# Fitting a minibinder to an F420-dependent oxidoreductase

A lone tryptophan sits in a loop at our binding site, sharing the surface with a greasy helix and several charged side chains. It belongs to the target, a TIGR03618 family F420-dependent PPOX class oxidoreductase from the Terrabacteria group. Nothing here is measured: every structure and every effect on binding is a prediction.

Target sequence: MGMANQRSQVVMSPDEVDTFLTQQRSSTVATMGPNGQVHLVAMWYAWLDGHVWLETKAKSQKVVNLRRDPRMSFLVETGHTYDQLRGVSLEGNGVVVDDEKTVWDVCVNVFERYNAPYTEELRPFVELMAKNRVVVRLDVDRVRSWDHRKLGLDPLELGGSTAAFLD

Starting minibinder, 66 residues: GPSLETLHIFMRALIQLGNSDDPDGNALDEKEFERYMGFLKKYFSEEELLKAKDEVSAELKEEAKQ

Computed backbone of the complex, before any changes:
């Protein structure tokens, strides 16, 4: 009956993780910075071929970090009340890829996730988006997930000092 | 050349990304932004670009109220 039992109750299945990553928008990405300082950045992401990908500037701090130390964590979460908390946390290694076809496929996926369905009229825009960019494939070693809607609680009211600022 | 519908898609993407020199986030830097605008000016008049910008901005403001 303890929290460990509730934790197993809230774990997402592989299909639920797929749905969640398909539907969510912004992530927090962690890489290992200089002197062991963790670097955090908010990123839009691709969800493609069972992998999280980032498309990012080749000279960005996250790419510099990953070329030195490939460890990478990725988090997407949502919800404001305990009964609605959901999240997926992925731990593993970020592999920097600059293959032209792969960069293109990832950039198209990012474009479609956040802007519009791809059409050939959009090719010049996506080409501009891809210029001077690399992509990062997250090779996952460990998945953690939670969906508190599985607890079956009655809806909780949003309270506390922050509630007035959420619209 | 690209259609007015395509122009609206481009403009929506540009407005949501903004113009920023932050290399680590989603945002376009100033050179990227200028490159996108240079591309658009090959196909659309300044009047068409401004109209699309105003229309998309209004759409985004209305969506934010919901």
């Amino acid at each position: 009956m303890g929290m460990a039992n509730q934790r197993s109750q809230v774990v997402m299945s592989p299909d639920e993780v797929d749905t969640f990553l398909t539907q969510q928008r912004s992530s927090t990405v962690a890489t290992m910075g200089p002197n062991g300082q963790v670097h955090l950045v908010a990123m839009w992401y691709a969800w493609l071929d069972g992998h999280v990908w980032l498309e990012t500037k080749a000279k960005s701090q996250k790419v510099v970090n990953l070329r030195r130390d490939p460890r990478m964590s990725f988090l997407v979460e949502t919800g404001h009340t305990y009964d609605q908390l959901r999240g997926v946390s992925l731990e593993g290694n970020g592999v920097v890829v600059d293959d032209e076809k792969t960069v293109w496929d990832v950039c198209v996926n990012v474009f479609e996730r956040y802007n519009a369905p791809y059409t050939e009229e959009l090719r010049p825009f996506v080409e501009l988006m891809a210029k001077n960019r690399v992509v990062v494939r997250l090779d996952v070693d460990r998945v953690r997930s939670w969906d508190h809607r599985k607890l079956g609680l009655d809806p909780l009211e949003l309270g506390g000092s922050t509630a007035a600022f959420l619209d | 050349g690209p259609s007015l519908e395509t122009l609206h898609i481009f403009m929506r993407a540009l407005i949501q990304l903004g113009n920023s020199d932050d290399p680590d986030g989603n945002a376009l830097d100033e050179k990227e932004f200028e490159r996108y605008m240079g591309f658009l000016k090959k196909y659309f008049s300044e009047e068409e670009l401004l109209k699309a910008k105003d229309e998309v901005s209004a759409e985004l403001k209305e969506e934010a109220k919901q």

The binder meets the target with two helices and the loop between them. The helices lie against the target's hydrophobic patch around Leu122, Phe125 and Leu128, while the loop reaches that tryptophan, Trp44. Mutations are always in the binder, and each variant is compared with its parent, the best design so far.

## The first helix and its neighbouring loops

Q: If T6A/L14V were adopted, would it be worth keeping for binding purposes?

A: Yes, predicted binding improves, and this variant becomes the parent. Binder Ala6 gives up threonine's hydrogen bond to target Glu121 but rests against both Glu121 and Phe125. Val14 loses leucine's contact with Phe125, and binder Phe10 shifts from target Leu122 toward Leu128 and Met129. Smaller side chains may let the helix settle differently, though neither mutation can be credited alone.

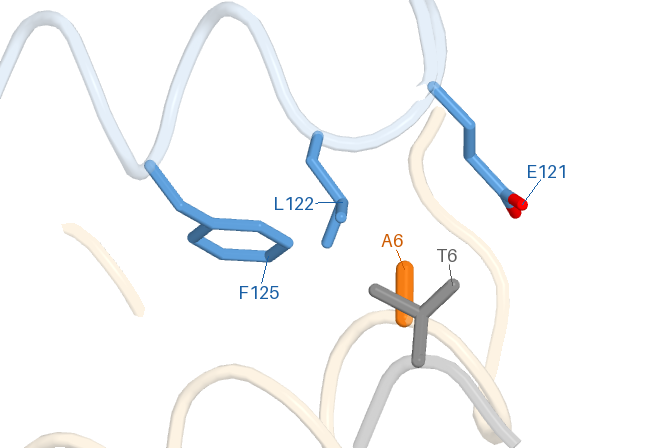
T6A beside target Glu121, Leu122 and Phe125, with the old side chain gray, the new one orange and target residues blue. Only one of the repeated predictions is pictured each time, with dashes for its possible hydrogen bonds; the description keeps to bonds found in a majority of the models.

Q: What does A13Q/L17F/E32D do to the binder's affinity for the target?

A: It lowers predicted affinity, so the parent stays. Binder Gln13 adds a contact with target Met129, and Phe17 meets target Trp44 as leucine did. Asp32, however, pairs only with target Lys57, whereas glutamate also reaches Arg133. The shorter acid is a plausible culprit, but binder Asp24 also loses its salt bridge to target Lys62.

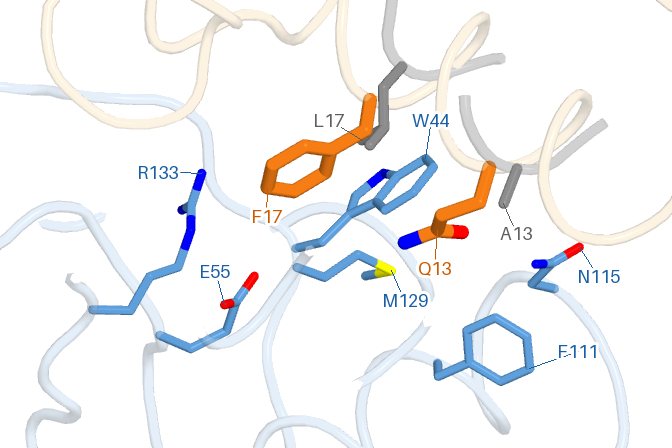
A13Q and L17F among target residues including Trp44, Asn115 and Met129.

Q: True or false: S3L/I9M/N26Y strengthens binding to the target.

A: False; modelled binding gets far weaker, and no reliable bound arrangement emerges. In the parent, Ser3 hydrogen-bonds to target Glu121, Ile9 lies against target Ala116 and Leu122, and Asn26 hydrogen-bonds to the backbone of target Trp44. Replacing small polar groups with bulky ones may undo those bonds, though any of the mutations could be responsible.

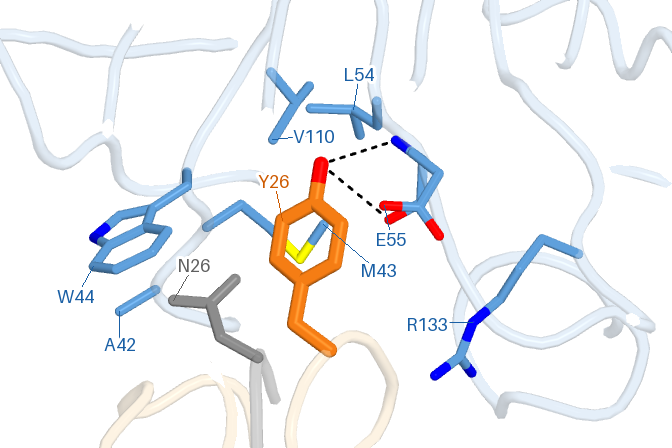
N26Y with surrounding target residues, including Ala42, Met43 and Trp44.

Q: True or false: I9E/F10L would cost the binder some of its binding.

A: True, the predicted loss is large, and the binder cannot be placed with confidence. Glu9 puts a charge where isoleucine meets the target's nonpolar Ala116 and Leu122, and burying a charge is usually costly. Leu10 also removes the ring that covers target Phe125, Leu128 and Met129.

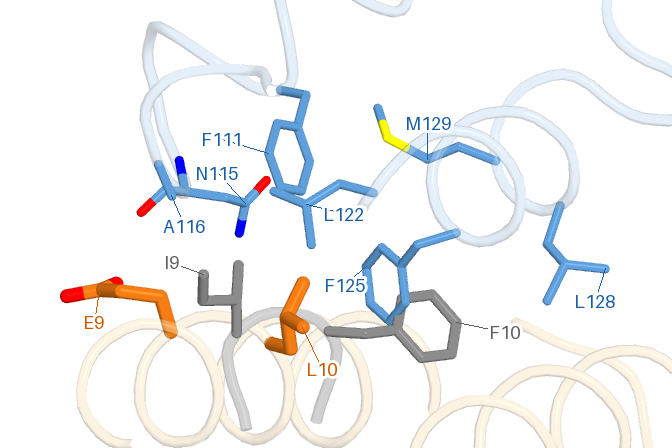
I9E/F10L with target residues including Phe111, Leu122, Phe125 and Met129.

## Around the connecting loop

Q: Would P23S be worth keeping for the sake of binding?

A: Not especially; computed binding barely changes, and proline stays. Binder Pro23 only grazes target Lys57 and Ser60, and serine finds no lasting partner, so little seems to be at stake here in this parent.

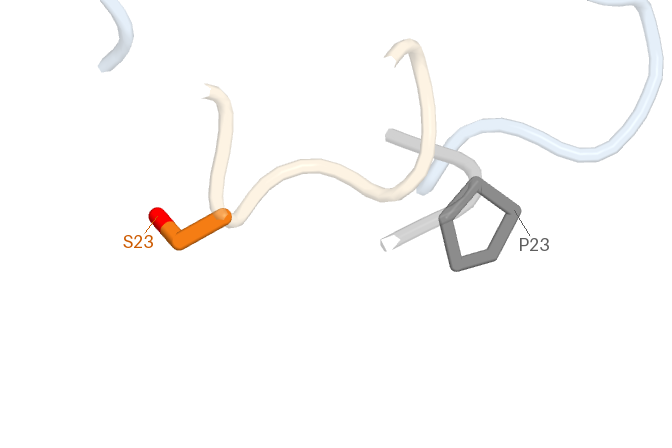
P23S, with the old binder laid onto the new pose and no target residue near enough to draw.

Q: What does L28I do to affinity?

A: It raises predicted affinity, and Ile28 is carried forward. Both leucine and isoleucine merely brush target Lys57 and Arg133, so contacts do not explain the gain. Isoleucine branches closer to the backbone and might favor a useful loop shape.

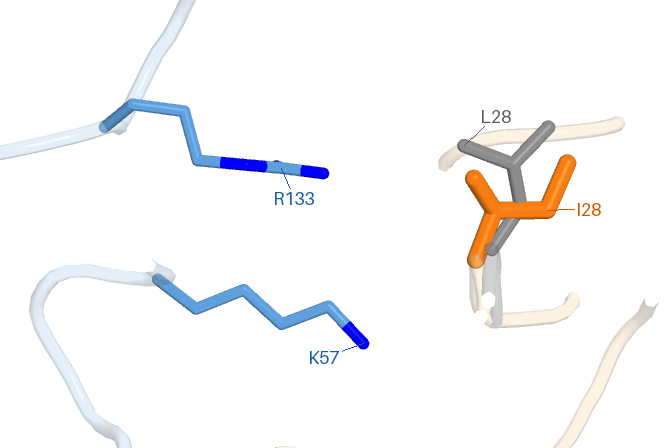
L28I near target Lys57 and Arg133.

Q: True or false: L17D/N26L tightens binding.

A: False; binding is expected to weaken. The parent's Leu17 and Asn26 both touch target Trp44, with Asn26 also bonding to its backbone and meeting Met43. Neither replacement holds on to the target. Aspartate is a poor match for a ring face, and leucine's side chain cannot hydrogen-bond. Binder Asn19 takes over the backbone bond, apparently without making up the difference.

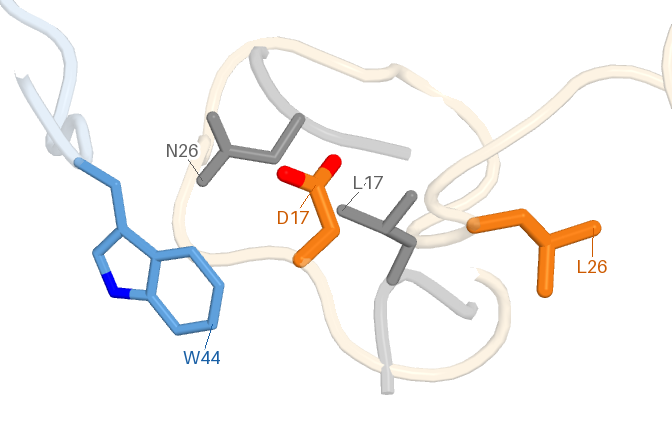
L17D/N26L near target Trp44, with the old binder laid onto the new pose.

Q: True or false: I9F/G25N would cost some binding.

A: True, predicted binding falls sharply, leaving no trustworthy pose. Binder Ile9 fits against target Phe111 and Leu122, where a ring may be too large. Binder Gly25 skims target Val41, Ala42, Met43 and Lys62, and adding a side chain could crowd or strain the loop. The two effects cannot be separated.

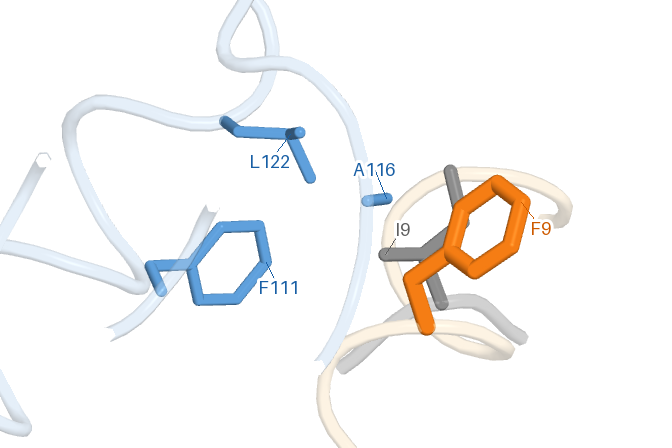
I9F beside target Phe111, Ala116 and Leu122.

## The hydrophobic patch and its borders

Q: If F10M were adopted, would binding benefit?

A: Not especially; predicted binding is about level, so the parent keeps Phe10. The ring touches target Phe125, Leu128 and Met129, while flexible methionine meets Leu122 and Phe125. Binder Ala13 and Val14 gain contact with Phe125, but other contacts lapse, including binder Arg35's with target Lys131. It looks like an even trade.

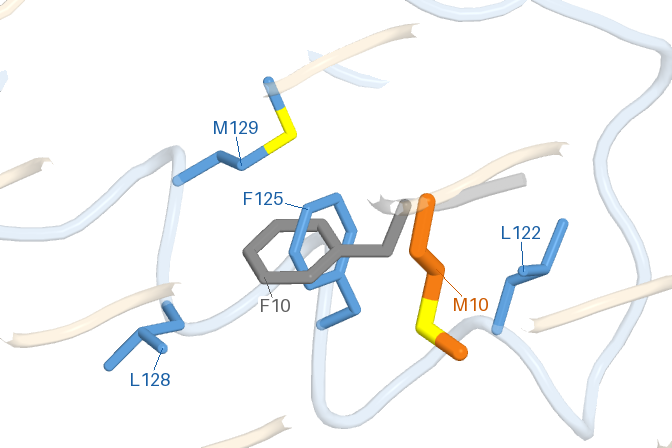
F10M with target Leu122, Phe125, Leu128 and Met129.

Q: What does F10Y/Q16L/Y36G do to the binder's affinity?

A: It lowers computed affinity a great deal. Binder Tyr10 keeps phenylalanine's partners, and Leu16 loses only faint contact with target Tyr114 and Asn115. Gly36 strips away the ring lying on target Leu128 and Met129, and glycine also tends to destabilize helices. That makes Y36G the leading suspect, although it is not tested alone.

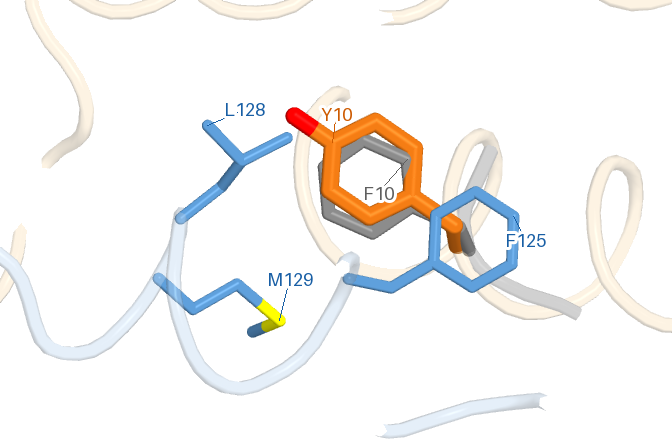
F10Y against target Phe125, Leu128 and Met129.

Q: True or false: D24P strengthens binding.

A: False; modelled binding gets weaker. Binder Asp24 hydrogen-bonds to the backbone of target Gln61 and forms a salt bridge with Lys62. Proline's side chain can do neither and rests on target Ala42 instead. Binder Pro23 and Gly25 also engage Ala42, but this seems too little to repay the lost polar contacts.

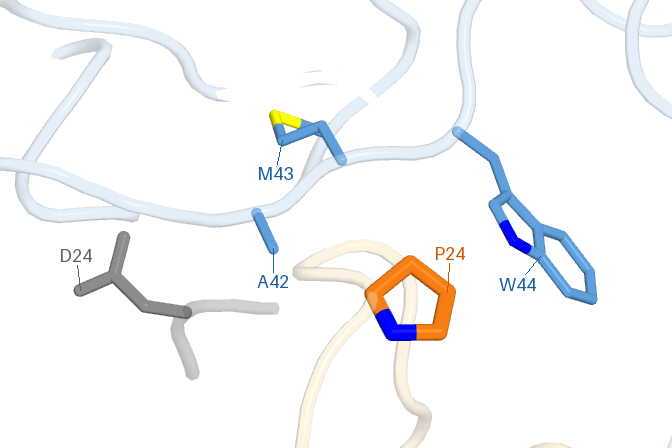
D24P near target Ala42, Met43 and Trp44, with the old binder laid onto the new pose.

Q: True or false: L40F would cost the binder some of its grip.

A: True, predicted binding declines. Either side chain at binder position 40 contacts target Phe125, and the visible loss is between binder Arg35 and target Lys131. The larger ring may nudge the second helix, but the contacts offer no firm explanation.

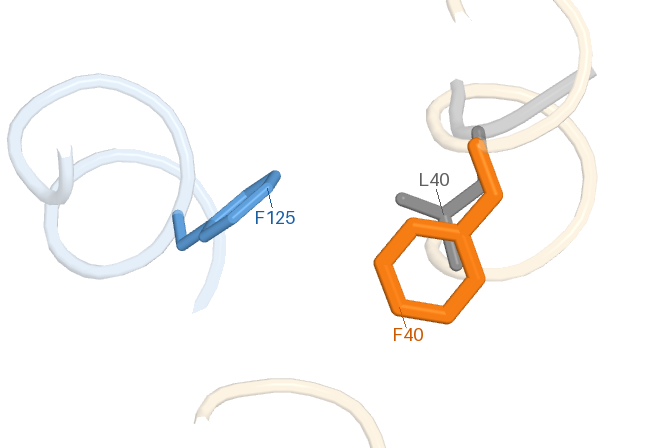
L40F next to target Phe125.

Q: If D22A/R35E were adopted, would it be worth keeping?

A: Yes, computed binding improves, and both mutations join the parent. Binder Arg35 places a positive charge beside the target's positive Lys131; glutamate turns that pairing into a salt bridge. In the loop, Ala22 drops a marginal contact with target Lys57, and binder Pro23 settles onto target Ala42, Met43 and Trp44 as binder Leu17 leaves Trp44. The charge reversal is an appealing explanation, but the loop may contribute too.

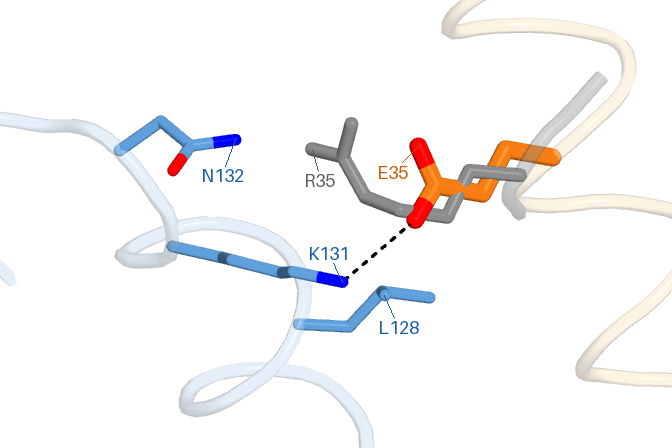
R35E with target Leu128, Lys131 and Asn132.

Q: What does F10M do to affinity in this parent?

A: It raises predicted affinity, and Met10 is kept. Methionine trades the ring's contact with target Met129 for Leu122 while staying on Phe125, which binder Ala13 and Val14 again join. This time binder Glu35 also gains contact with target Leu128. The parent differs from the earlier test only by D22A/R35E, so the value of methionine appears to depend on that background.

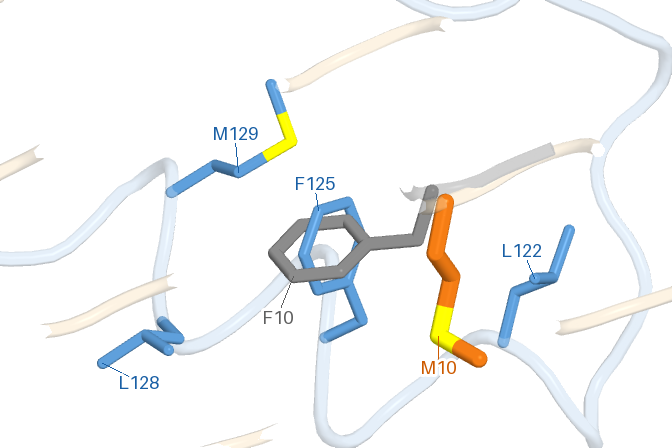
F10M among target Leu122, Phe125, Leu128 and Met129.

Q: True or false: F39M strengthens binding to the target.

A: False; predicted binding is essentially unchanged, and binder Phe39 stays. Methionine covers the same target residues, Pro124, Phe125 and Leu128. Binder Tyr36 gains a hydrogen bond to the backbone of target Met129, while binder Glu35 slips off Leu128. Position 39 seems content with hydrophobic bulk, aromatic or not.

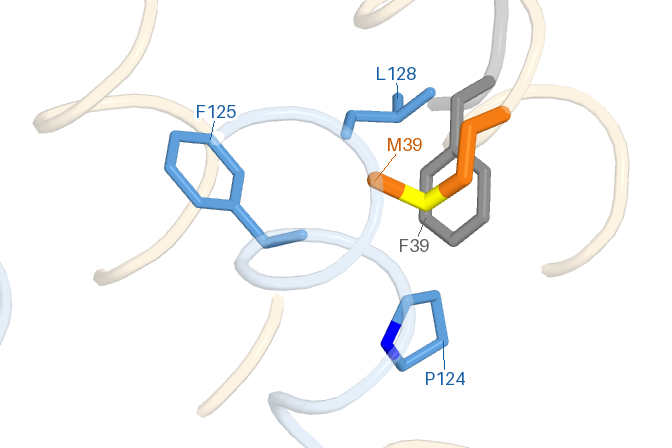
F39M against target Pro124, Phe125 and Leu128.

## The loop and the polar rim

Q: True or false: D24T would cost some binding.

A: False; modelled binding is retained, though with no gain the parent stays. By now binder Asp24 only skims target Val41 and Ala42, and threonine likewise grazes Ala42. The polar contacts that D24P removed are already absent, which may explain the tolerance.

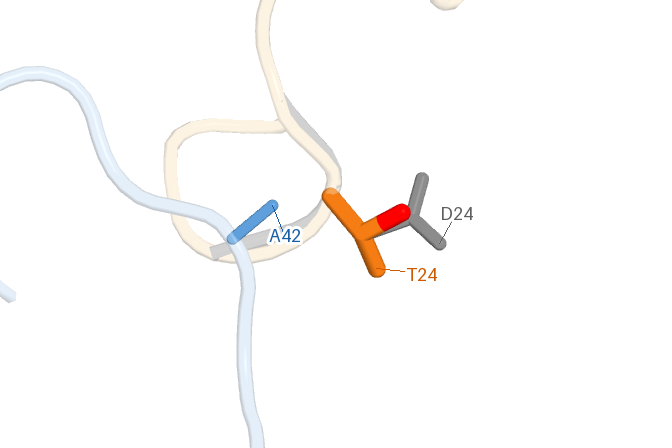
D24T near target Ala42.

Q: Would I15L/S20G/D21P be worth adopting?

A: Yes, predicted binding improves, and this variant becomes the parent. Binder positions 15 and 20 have no lasting target contact before or after, and position 21 stays at the fringe of target Trp44. The new feature is a hydrogen bond from binder Gln16 to the backbone of target Tyr114. Glycine and proline may reshape the turn out of the helix, but the individual contributions are unknown.

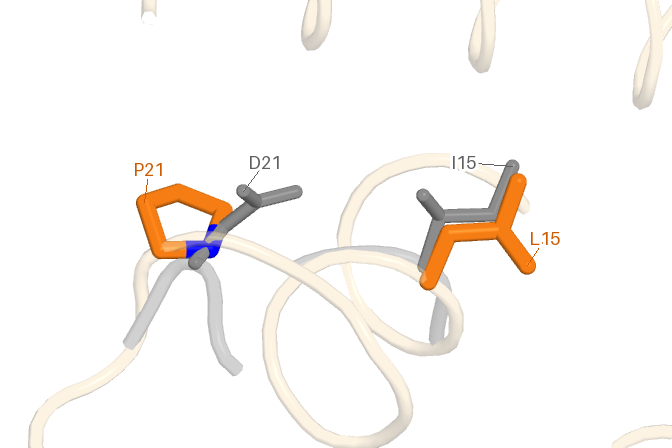
I15L and D21P, with no target residue near enough to draw.

Q: What does E32I/E35A do to affinity?

A: It lowers predicted affinity steeply, and the parent stands. Binder Glu32 forms salt bridges with target Lys57 and Arg133, while binder Glu35 pairs with target Lys131 and leans on Leu128. Isoleucine hardly reaches Lys57, alanine holds nothing, and the loop's contacts shift as well. Leaving these positive side chains without their acidic partners is the likeliest cause.

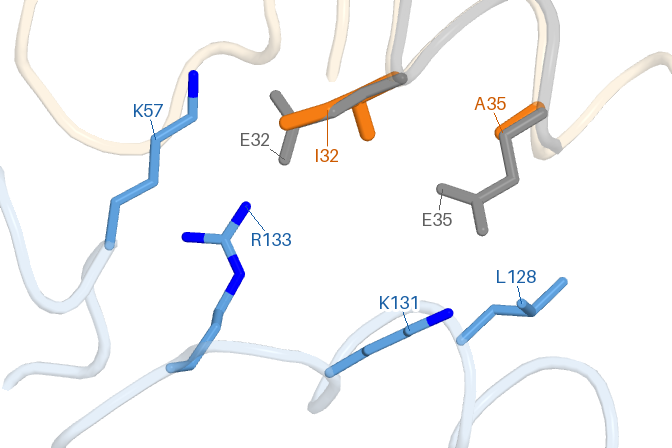
E32I/E35A with target Lys57, Leu128, Lys131 and Arg133.

## The whole interface

The best design carries T6A/F10M/L14V/I15L/S20G/D21P/D22A/L28I/R35E. It is predicted to bind far better than the starting design, and its interface is modelled with confidence.

Final sequence: GPSLEALHIMMRAVLQLGNGPAPDGNAIDEKEFEEYMGFLKKYFSEEELLKAKDEVSAELKEEAKQ

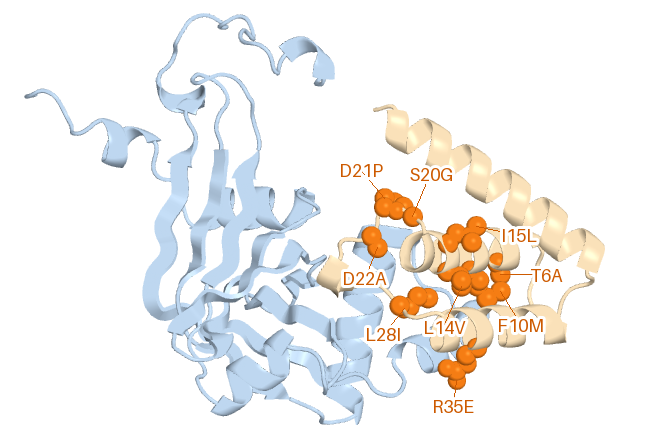
The final complex, with the target pale blue, the binder pale orange and side chains that differ from the start as orange spheres.

What does this target want? The predictions favor a well-fitted hydrophobic face around its Phe125. The binder's first helix supplies Met10, Ala13 and Val14, with Ile9 alongside on target Phe111, Ala116 and Leu122. From the second helix, Tyr36 and Phe39 extend the cover to target Pro124, Leu128 and Met129. Methionine serves about equally at position 39, and beats phenylalanine at position 10 only in the later background.

Around that face, the predictions favor glutamates at binder positions 32 and 35, opposite target Lys57, Arg133 and Lys131. Polar side chains supply hydrogen bonds: binder Ser3 to target Glu121, Gln16 to target Tyr114 and Asn115, and Asn26 to the backbone of target Trp44. Binder Pro23 and Gly25 lay the loop against target Ala42, and residues with little direct contact, such as binder Ile28, can still matter.

The predictions argue against proline at binder position 24, phenylalanine at 40 and removing both glutamates. They also suggest caution about replacing Ile9 or Asn26, shortening Glu32 or stripping Tyr36, although those warnings all come from variants with several mutations at once.